Heavy-Chain and Light-Chain Replacements in an Antibody Fv Against a Thiamine-Binding Domain Protein

The target is a thiamine-binding protein domain-containing protein from the TACK group: MVHAEISIYPMGTQSTSASFYIAKSIEAIRGLEGVRHEITPMGTLLEARTLGEIFEAADMMCEAVHNLGVGRVEVVLKVDSRRDKAQSMDDKMGSVKKHLGQDI

The starting binder is an antibody Fv, with residues numbered sequentially along each chain: VH: EVQLVESGGGLVQPGGSLRLSCAASGFTDPYTKLHWVRQAPGKGLEWVASIYLVIGSTSYADSVKGRFTISADTSKNTAYLQMNSLRAEDTAVYYCARGENYDDSDGFLLSFMAYWGQGTLVTVSS VL: DIQMTQSPSSLSASVGDRVTITCRASQSIFDYLAWYQQKPGKAPKLLIYSATSLQSGVPSRFSGSRSGTDFTLTISSLQPEDFATYYCQQSFSARRPWTFGQGTKVEIK

A model of the two together, with the target as the first chain:
Amino acid sequence: MVHAEISIYPMGTQSTSASFYIAKSIEAIRGLEGVRHEITPMGTLLEARTLGEIFEAADMMCEAVHNLGVGRVEVVLKVDSRRDKAQSMDDKMGSVKKHLGQDI
Amino acid sequence: EVQLVESGGGLVQPGGSLRLSCAASGFTDPYTKLHWVRQAPGKGLEWVASIYLVIGSTSYADSVKGRFTISADTSKNTAYLQMNSLRAEDTAVYYCARGENYDDSDGFLLSFMAYWGQGTLVTVSS
Amino acid sequence: DIQMTQSPSSLSASVGDRVTITCRASQSIFDYLAWYQQKPGKAPKLLIYSATSLQSGVPSRFSGSRSGTDFTLTISSLQPEDFATYYCQQSFSARRPWTFGQGTKVEIK
Repeated sequence: MVHAEISIYPMGTQSTSASFYIAKSIEAIRGLEGVRHEITPMGTLLEARTLGEIFEAADMMCEAVHNLGVGRVEVVLKVDSRRDKAQSMDDKMGSVKKHLGQDI
Repeated sequence: EVQLVESGGGLVQPGGSLRLSCAASGFTDPYTKLHWVRQAPGKGLEWVASIYLVIGSTSYADSVKGRFTISADTSKNTAYLQMNSLRAEDTAVYYCARGENYDDSDGFLLSFMAYWGQGTLVTVSS
Repeated sequence: DIQMTQSPSSLSASVGDRVTITCRASQSIFDYLAWYQQKPGKAPKLLIYSATSLQSGVPSRFSGSRSGTDFTLTISSLQPEDFATYYCQQSFSARRPWTFGQGTKVEIK
């Protein structure tokens, strides 16, 4: 399973609010096969079975922002590709909570 | 009711061009892809091209890359296949198809061609 | 590219027979497989999606199964209207071409 966190920063817009551009970037991947996403305060979590699907999702999210007339976009993409066991986004959060001494 | 209607097929000489149209109606889910699939006489199905209507991202079969261009006009609910540098092996019935989105057992999105037009014949002959 | 090897290329069977068609993917495609039926002069019709799920309006004599990269379409009791060509199709990756199997022509004796 492959997990990623993507943060997209539109540059040179009139507004300091990114929420409109972020919403449009997420809308762009709703039809993308094999990718799940979750919005967080700092970005968007992605889950897919392959690296290729993660990179396709990132490409589509950036393109959606450019299509809104944004000439420059900064992207931070952190990728965790794991082939030694299956792990979902929920399992990653559950593992952190377990080490913090918290139950579900 | 969902409908897809292809048009623009015909007879063309090798090296020529044609533009196919696919008029869509009755679709309510904007997060689907539109596809062109062709079938040569007496042969199997071959995927040709797809477009994701939300952002206009495209993909092509290797056999048509650089010669065919898929596009869409969402205001007219119509997709197009511009076919250039046509060859005899491009002779086929061209179907327009649209995906429907499904979830797999793990909750990942799947897309399969649930809706098909009746096809339009393209003949490339000298 | 992901190759879909479909077998047999054709078969003949009697009404009431159990018919099995197989499709093998050249790599893992998970459940990203569909089965289509095509009658002469008609567009394909979706039968099975997600390897095993029956599309709405399709008779319950059709079923799909998966074992690893091997996929099977089964017709439990062949009917005269099931004379057609059947195709498998994978949709695993948007970055790679979607591919069909070569087709299986089912002829009724």

Everything said here about structure or binding comes from a structure prediction model; none of it has been measured in a laboratory.

Trial 1 makes the replacement D104W in the third heavy-chain loop, CDR-H3. Consequence of D104W: strongly weakened binding, by the model's prediction. In the parent sequence, heavy-chain D104 forms a salt bridge with target R49. The model finds no reliable placement for W104. A likely reason is charge: tryptophan is neutral and cannot replace aspartate as a partner for a basic residue. The parent sequence stays as it was.

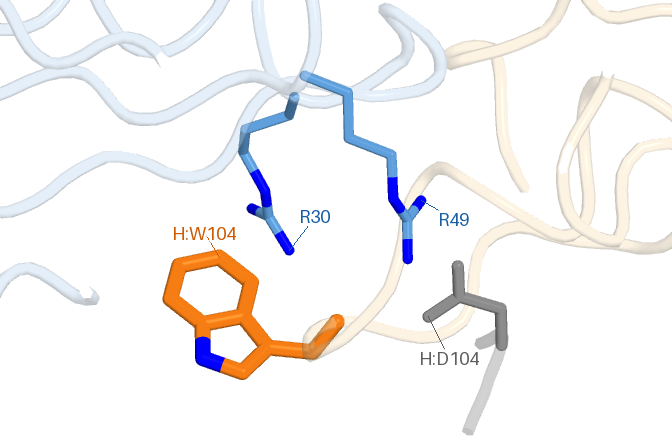
Heavy-chain D104W with target R30 and R49, the variant laid onto the earlier pose; the old side chain is gray, the new one orange and the target's residues blue. Throughout, dashed lines are the polar contacts of just the one model drawn; the text follows the consensus of the predictions, so the two can differ.

Trial 2 makes the replacement K33R in heavy-chain CDR-H1. Introducing K33R into the binder is predicted to increase its affinity for the target. Heavy-chain K33 forms a salt bridge with target E33, and R33 forms one too. Elsewhere, heavy-chain I55 loses its packing against target A64. Both side chains are positively charged, which suits an acidic partner, but the listed contacts do not show why arginine does better. K33R enters the parent sequence.

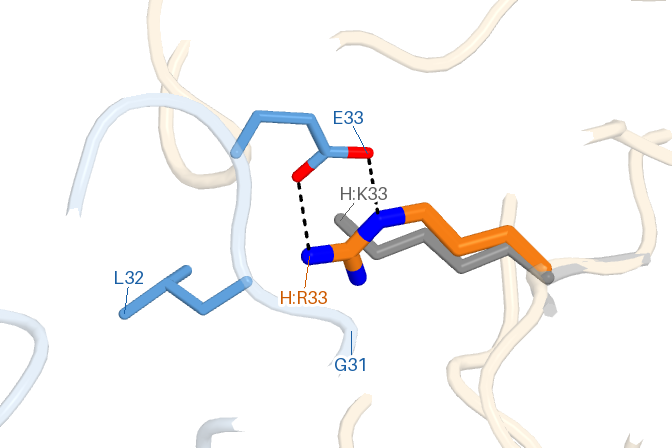
Heavy-chain K33R with target G31, L32 and E33, the old binder laid onto the new pose.

Trial 3 makes the replacement S111G in heavy-chain CDR-H3. The S111G variant is scored against the parent sequence, and its predicted binding is judged far worse. Heavy-chain S111 packs against target E33, whereas G111 has no pose the model trusts. Glycine has no side chain beyond a hydrogen, so the loss of serine's small polar group is a plausible cause. S111 is kept.

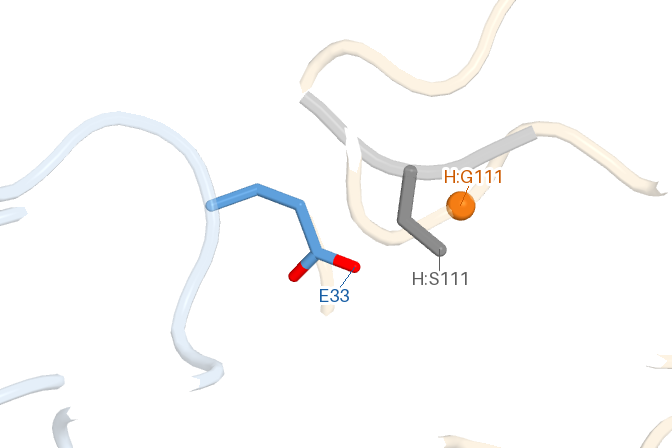
Heavy-chain S111G with target E33, the variant laid onto the earlier pose.

Trial 4 makes the replacement Y31H in heavy-chain CDR-H1. Consequence of Y31H: strongly weakened binding, as predicted. In the parent sequence, heavy-chain Y31 packs against target E27 and R30 and hydrogen-bonds to R30. For H31 the model offers no dependable pose, so there are no new contacts to compare, and the cause stays open. Y31 is kept.

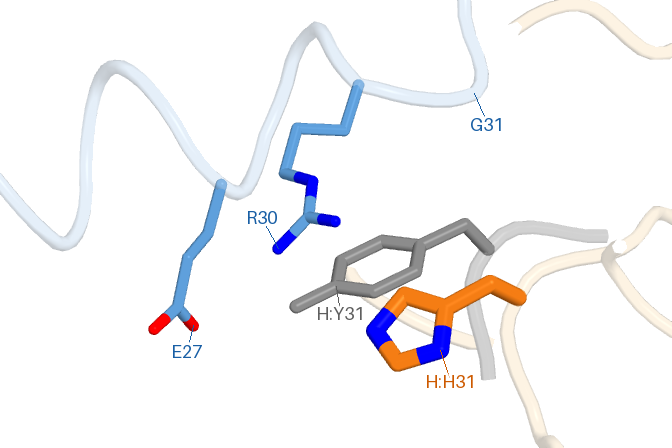
Heavy-chain Y31H with target E27, R30 and G31, the variant laid onto the earlier pose.

Trial 5 makes the replacement Y52W in heavy-chain CDR-H2. Introducing Y52W into the binder is predicted to decrease its affinity for the target sharply. The Y52 side chain hydrogen-bonds to the backbone of target A28 and G31 and packs against A28, G31 and M60. W52 packs against L32 and M60 only, and heavy-chain Y31 loses its hydrogen bond to R30. Both side chains are large and aromatic, but tryptophan lacks tyrosine's hydroxyl, which may explain the lost backbone bonds. Y52 is kept.

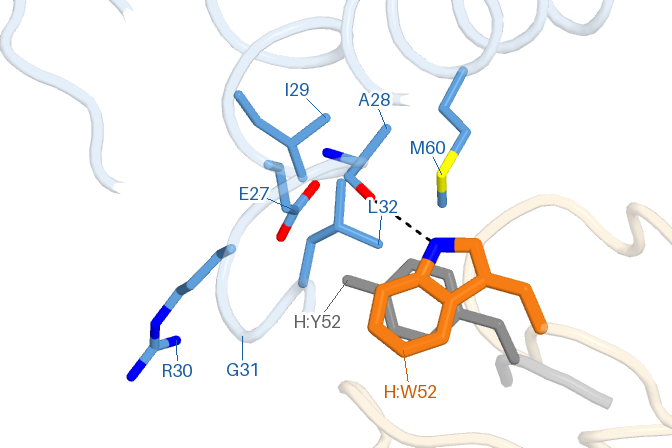
Heavy-chain Y52W with target E27, A28, I29, R30, G31, L32 and M60.

Trial 6 makes the replacement S93F in light-chain CDR-L3. The S93F variant is scored against the parent sequence, and its predicted binding is judged about equivalent. Light-chain S93 makes only slight contact with target E56. F93 packs against G52, E53 and E56, and light-chain Y32 gains a hydrogen bond to R49. More contact brings no predicted gain, perhaps because a greasy ring has little to offer acidic neighbors. The replacement is not carried forward.

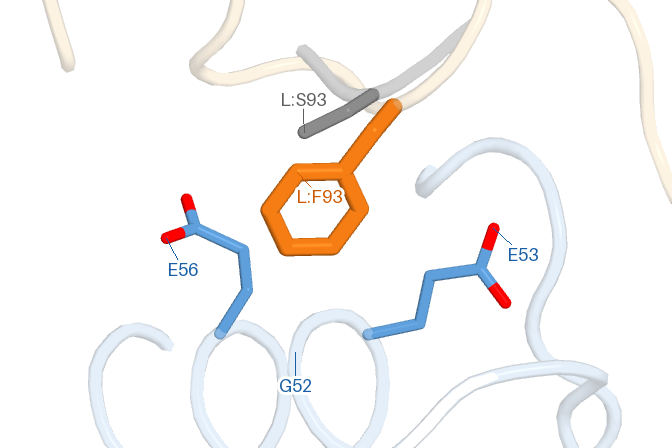
Light-chain S93F with target G52, E53 and E56.

Trial 7 combines three replacements: heavy-chain Y31H in CDR-H1 + heavy-chain G99N in CDR-H3 + light-chain Y32R in CDR-L1. Consequence of the combination: strengthened binding, as predicted. Heavy-chain Y31 packed against target E27 and R30 and hydrogen-bonded to R30; H31 hydrogen-bonds to E27 and packs against R30. Heavy-chain G99 had no steady contact, and N99 only grazes E33. The light-chain Y32 side chain hydrogen-bonded to the backbone of G34 and packed there; R32 forms a salt bridge with E53, though it also lies near the like-charged R49. In addition, heavy-chain Y52 gains a hydrogen bond to the backbone of L32, and I55 gains packing against E63 and A64.

Y31H alone, in this same parent sequence, was predicted to be far worse, so its partners seem to change its effect. No trial shows which partner matters. All three replacements enter the parent sequence.

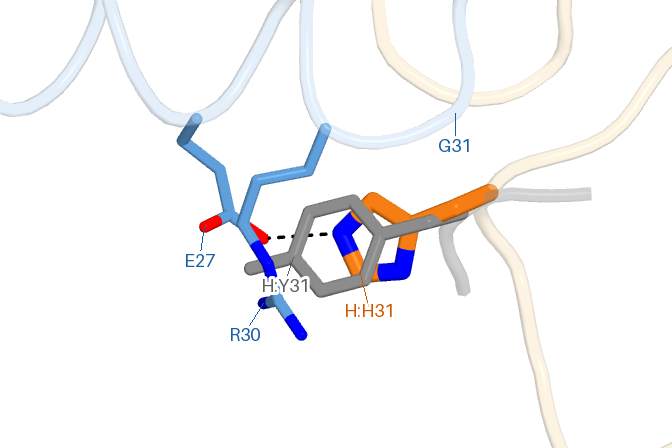
Heavy-chain Y31H, one of the three replacements, with target E27, R30 and G31.

Trial 8 makes the replacement R33K in heavy-chain CDR-H1. Introducing R33K into the binder is predicted to decrease its affinity for the target sharply. Heavy-chain R33 packs against target E33 and forms a salt bridge with it; K33 keeps only the salt bridge. Light-chain S93 gains a hydrogen bond to E56, but heavy-chain Y52 loses its packing on A28 and its bond to the backbone of L32, and I55 loses its packing on E63. Since the charge is unchanged, charge alone does not seem to be enough here. R33 is kept.

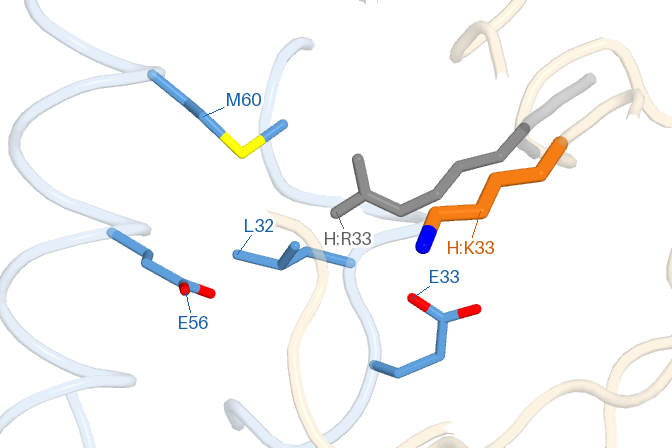
Heavy-chain R33K with target L32, E33, E56 and M60.

Trial 9 makes the replacement R33H at the same heavy-chain position. The R33H variant is scored against the parent sequence, and its predicted binding is judged far worse. The packing and salt bridge that R33 makes with target E33 shrink to a slight touch from H33. Histidine is smaller and mostly uncharged at neutral pH, which probably makes it a poorer partner for glutamate. R33 is kept.

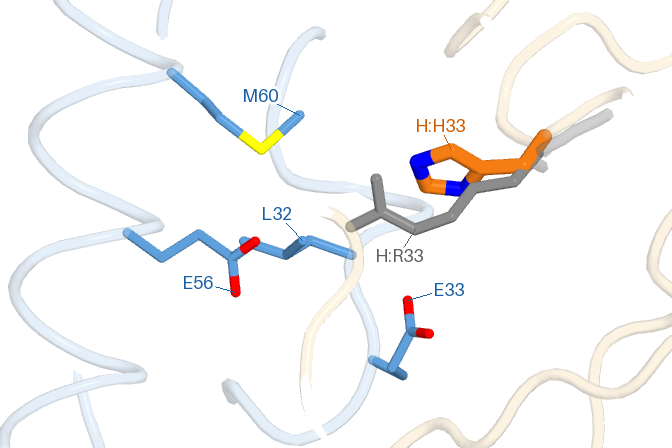
Heavy-chain R33H with target L32, E33, E56 and M60.

Trial 10 makes the replacement L109Y in heavy-chain CDR-H3. Consequence of L109Y: strongly weakened binding, as predicted. Heavy-chain L109 packs against target G31 and L32, and its backbone hydrogen-bonds with the backbone of G34. Y109 keeps the backbone bond and the packing on G31 but loses L32. Heavy-chain H31 gains a hydrogen bond to the backbone of E27, while Y52 loses its packing on A28 and G31 and its bond to the backbone of G31. The larger, more polar tyrosine may fit this spot less well than leucine. L109 is kept.

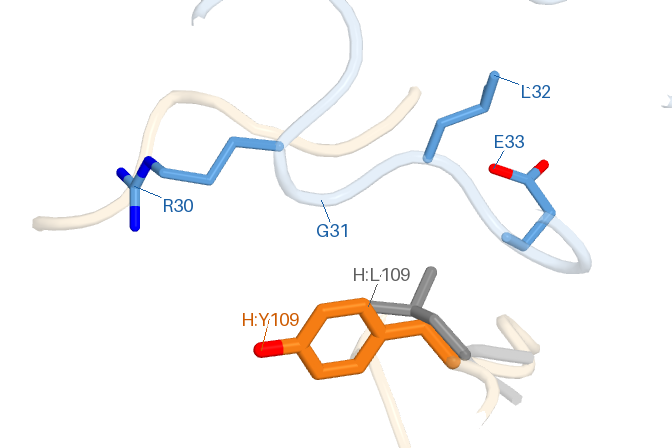
Heavy-chain L109Y with target R30, G31, L32 and E33, the old binder laid onto the new pose.

Trial 11 makes the replacement F108I in heavy-chain CDR-H3. Introducing F108I into the binder is predicted to leave its affinity for the target about unchanged. Heavy-chain F108 packs against target M1, G34, V35, R36, E47 and A48; I108 reaches only M1 and G34. Heavy-chain S111 also loses a hydrogen bond to E33, and light-chain A94 its packing on E56. Losses like these would normally go with a drop in predicted affinity, so the contacts do not explain the tie. F108 is kept.

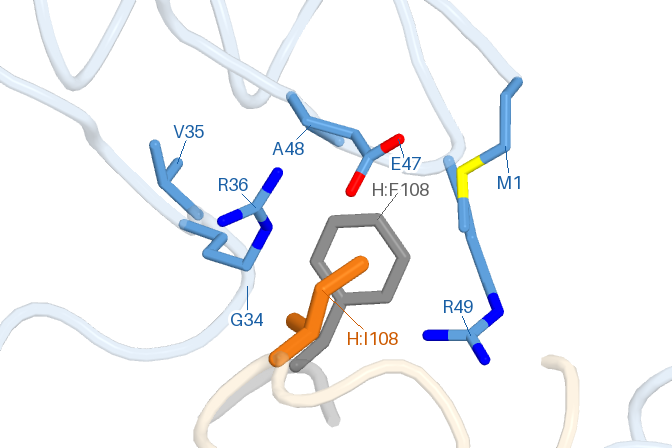
Heavy-chain F108I with target M1, G34, V35, R36, E47, A48 and R49, the old binder laid onto the new pose.

Trial 12 combines heavy-chain R33F in CDR-H1 + light-chain D31W in CDR-L1 + light-chain A94Q in CDR-L3. The combined variant is scored against the parent sequence, and its predicted binding is judged far worse. Heavy-chain R33 packs against and salt-bridges target E33, light-chain D31 has no steady contact, and light-chain A94 packs against E56. None of the three new side chains is placed with confidence. Phenylalanine cannot pair with E33 by charge, which may contribute, but the trial cannot separate the three effects. None is carried forward.

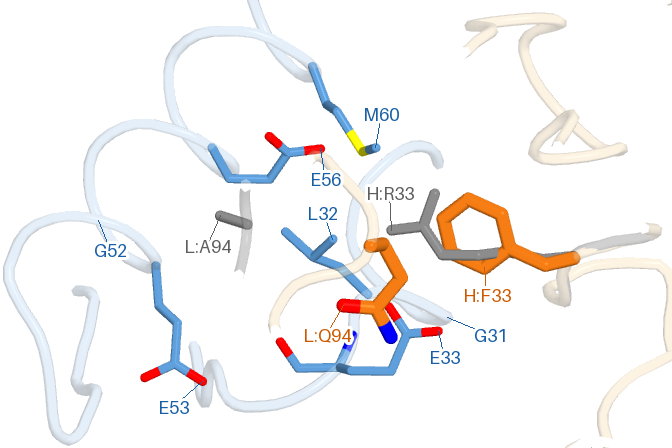
Light-chain A94Q and heavy-chain R33F with target G31, L32, E33, G52, E53, E56 and M60, the variant laid onto the earlier pose.

Trial 13 makes the replacement F108L in heavy-chain CDR-H3. Consequence of F108L: strongly weakened binding, as predicted. The packing of heavy-chain F108 on target M1, G34, V35, R36, E47 and A48 disappears, and L108 has no steady target contact. The whole pose shifts: heavy-chain R33 loses its packing on E33, Y52 its bond to the backbone of L32, and the D106 backbone its hydrogen bond to R36. Isoleucine, similar in size and greasiness, tied here, so those properties alone do not explain the result. F108 is kept.

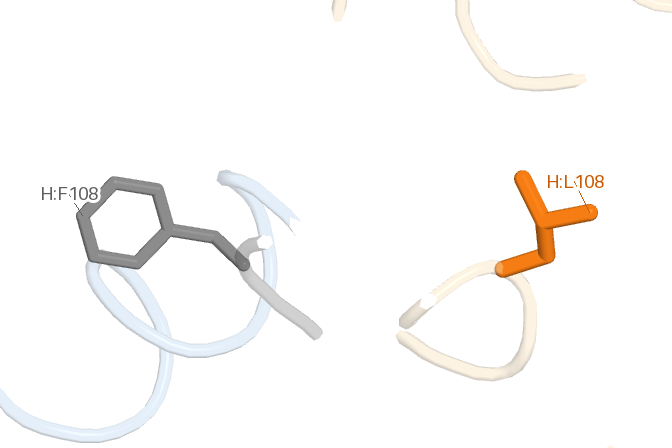
Heavy-chain F108L, the old binder laid onto the new pose, with no target residue close enough to be drawn.

Trial 14 makes the replacement S57R in heavy-chain CDR-H2. Introducing S57R into the binder is predicted to increase its affinity for the target. Heavy-chain S57 only grazes target M60, whereas R57 forms salt bridges with D59 and E63 and packs against M60 and E63. Light-chain F92 gains packing on E53 and S93 on E33; heavy-chain Y52 loses its bond to the backbone of L32, and light-chain A94 its packing on E56. A long, positively charged side chain plausibly suits this acidic patch. S57R enters the parent sequence.

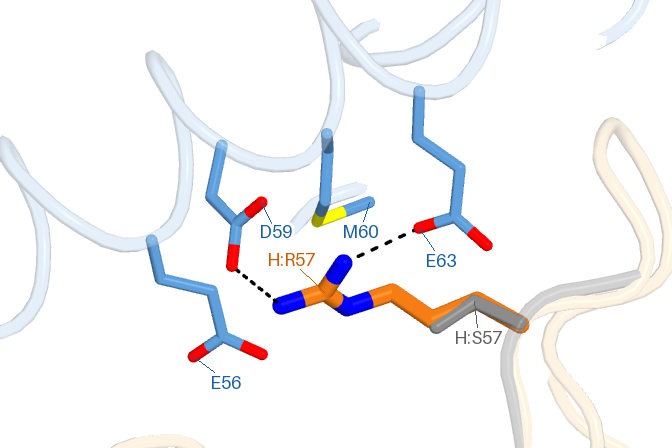
Heavy-chain S57R with target E56, D59, M60 and E63, the old binder laid onto the new pose.

Trial 15 makes the replacement S111G in heavy-chain CDR-H3, now in the updated parent sequence. The S111G variant is scored against that parent, and its predicted binding is judged far worse. Heavy-chain S111 hydrogen-bonds to target E33 and packs against it, while G111 again has no trustworthy pose. As before, the missing side chain is the likely reason. S111 is kept.

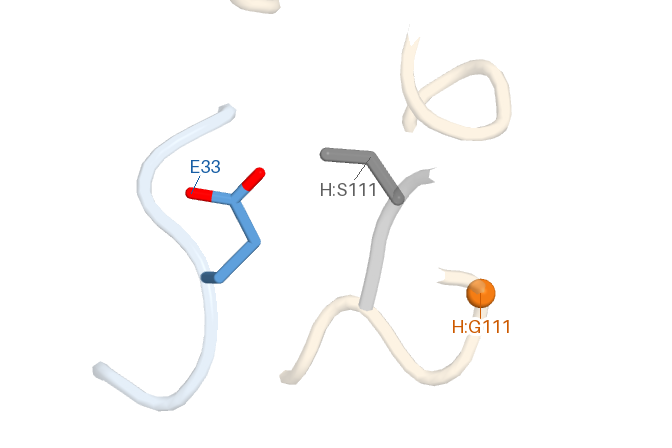
Heavy-chain S111G with target E33.

The best design overall is the parent sequence after trial 14, carrying heavy-chain Y31H + K33R + S57R + G99N and light-chain Y32R: VH: EVQLVESGGGLVQPGGSLRLSCAASGFTDPHTRLHWVRQAPGKGLEWVASIYLVIGRTSYADSVKGRFTISADTSKNTAYLQMNSLRAEDTAVYYCARNENYDDSDGFLLSFMAYWGQGTLVTVSS VL: DIQMTQSPSSLSASVGDRVTITCRASQSIFDRLAWYQQKPGKAPKLLIYSATSLQSGVPSRFSGSRSGTDFTLTISSLQPEDFATYYCQQSFSARRPWTFGQGTKVEIK

Its binding is predicted to be far better than that of the starting binder.

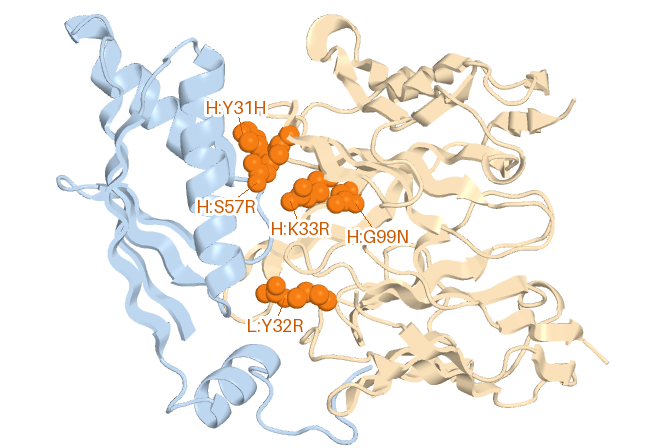
The whole final complex, with the target pale blue, the binder pale orange and the side chains that differ from the start as orange spheres.

What does this target want from a binder? The predictions favor positive charge facing its acidic residues. Heavy-chain position 33 wants arginine beside target E33; lysine and histidine both fare far worse there. Heavy-chain position 57 also favors arginine, which reaches D59 and E63. Light-chain R32 pairs with E53, but it arrived with two other replacements, so its own value is unproven.

Near the basic target R49, the predictions favor keeping the acidic heavy-chain D104 rather than tryptophan. Heavy-chain position 52 wants tyrosine, whose side chain both packs and bonds to the target's backbone. Position 109 favors leucine over tyrosine, and position 111 needs at least serine's small polar side chain, since glycine fails in both trials. At position 108, phenylalanine and isoleucine are predicted to be about equal, but leucine is best avoided. Heavy-chain H31 is favored only alongside its partners, and light-chain position 93 tolerates serine or phenylalanine. Above all, avoid giving up a charged partner or a well-fitted side chain for bulk alone.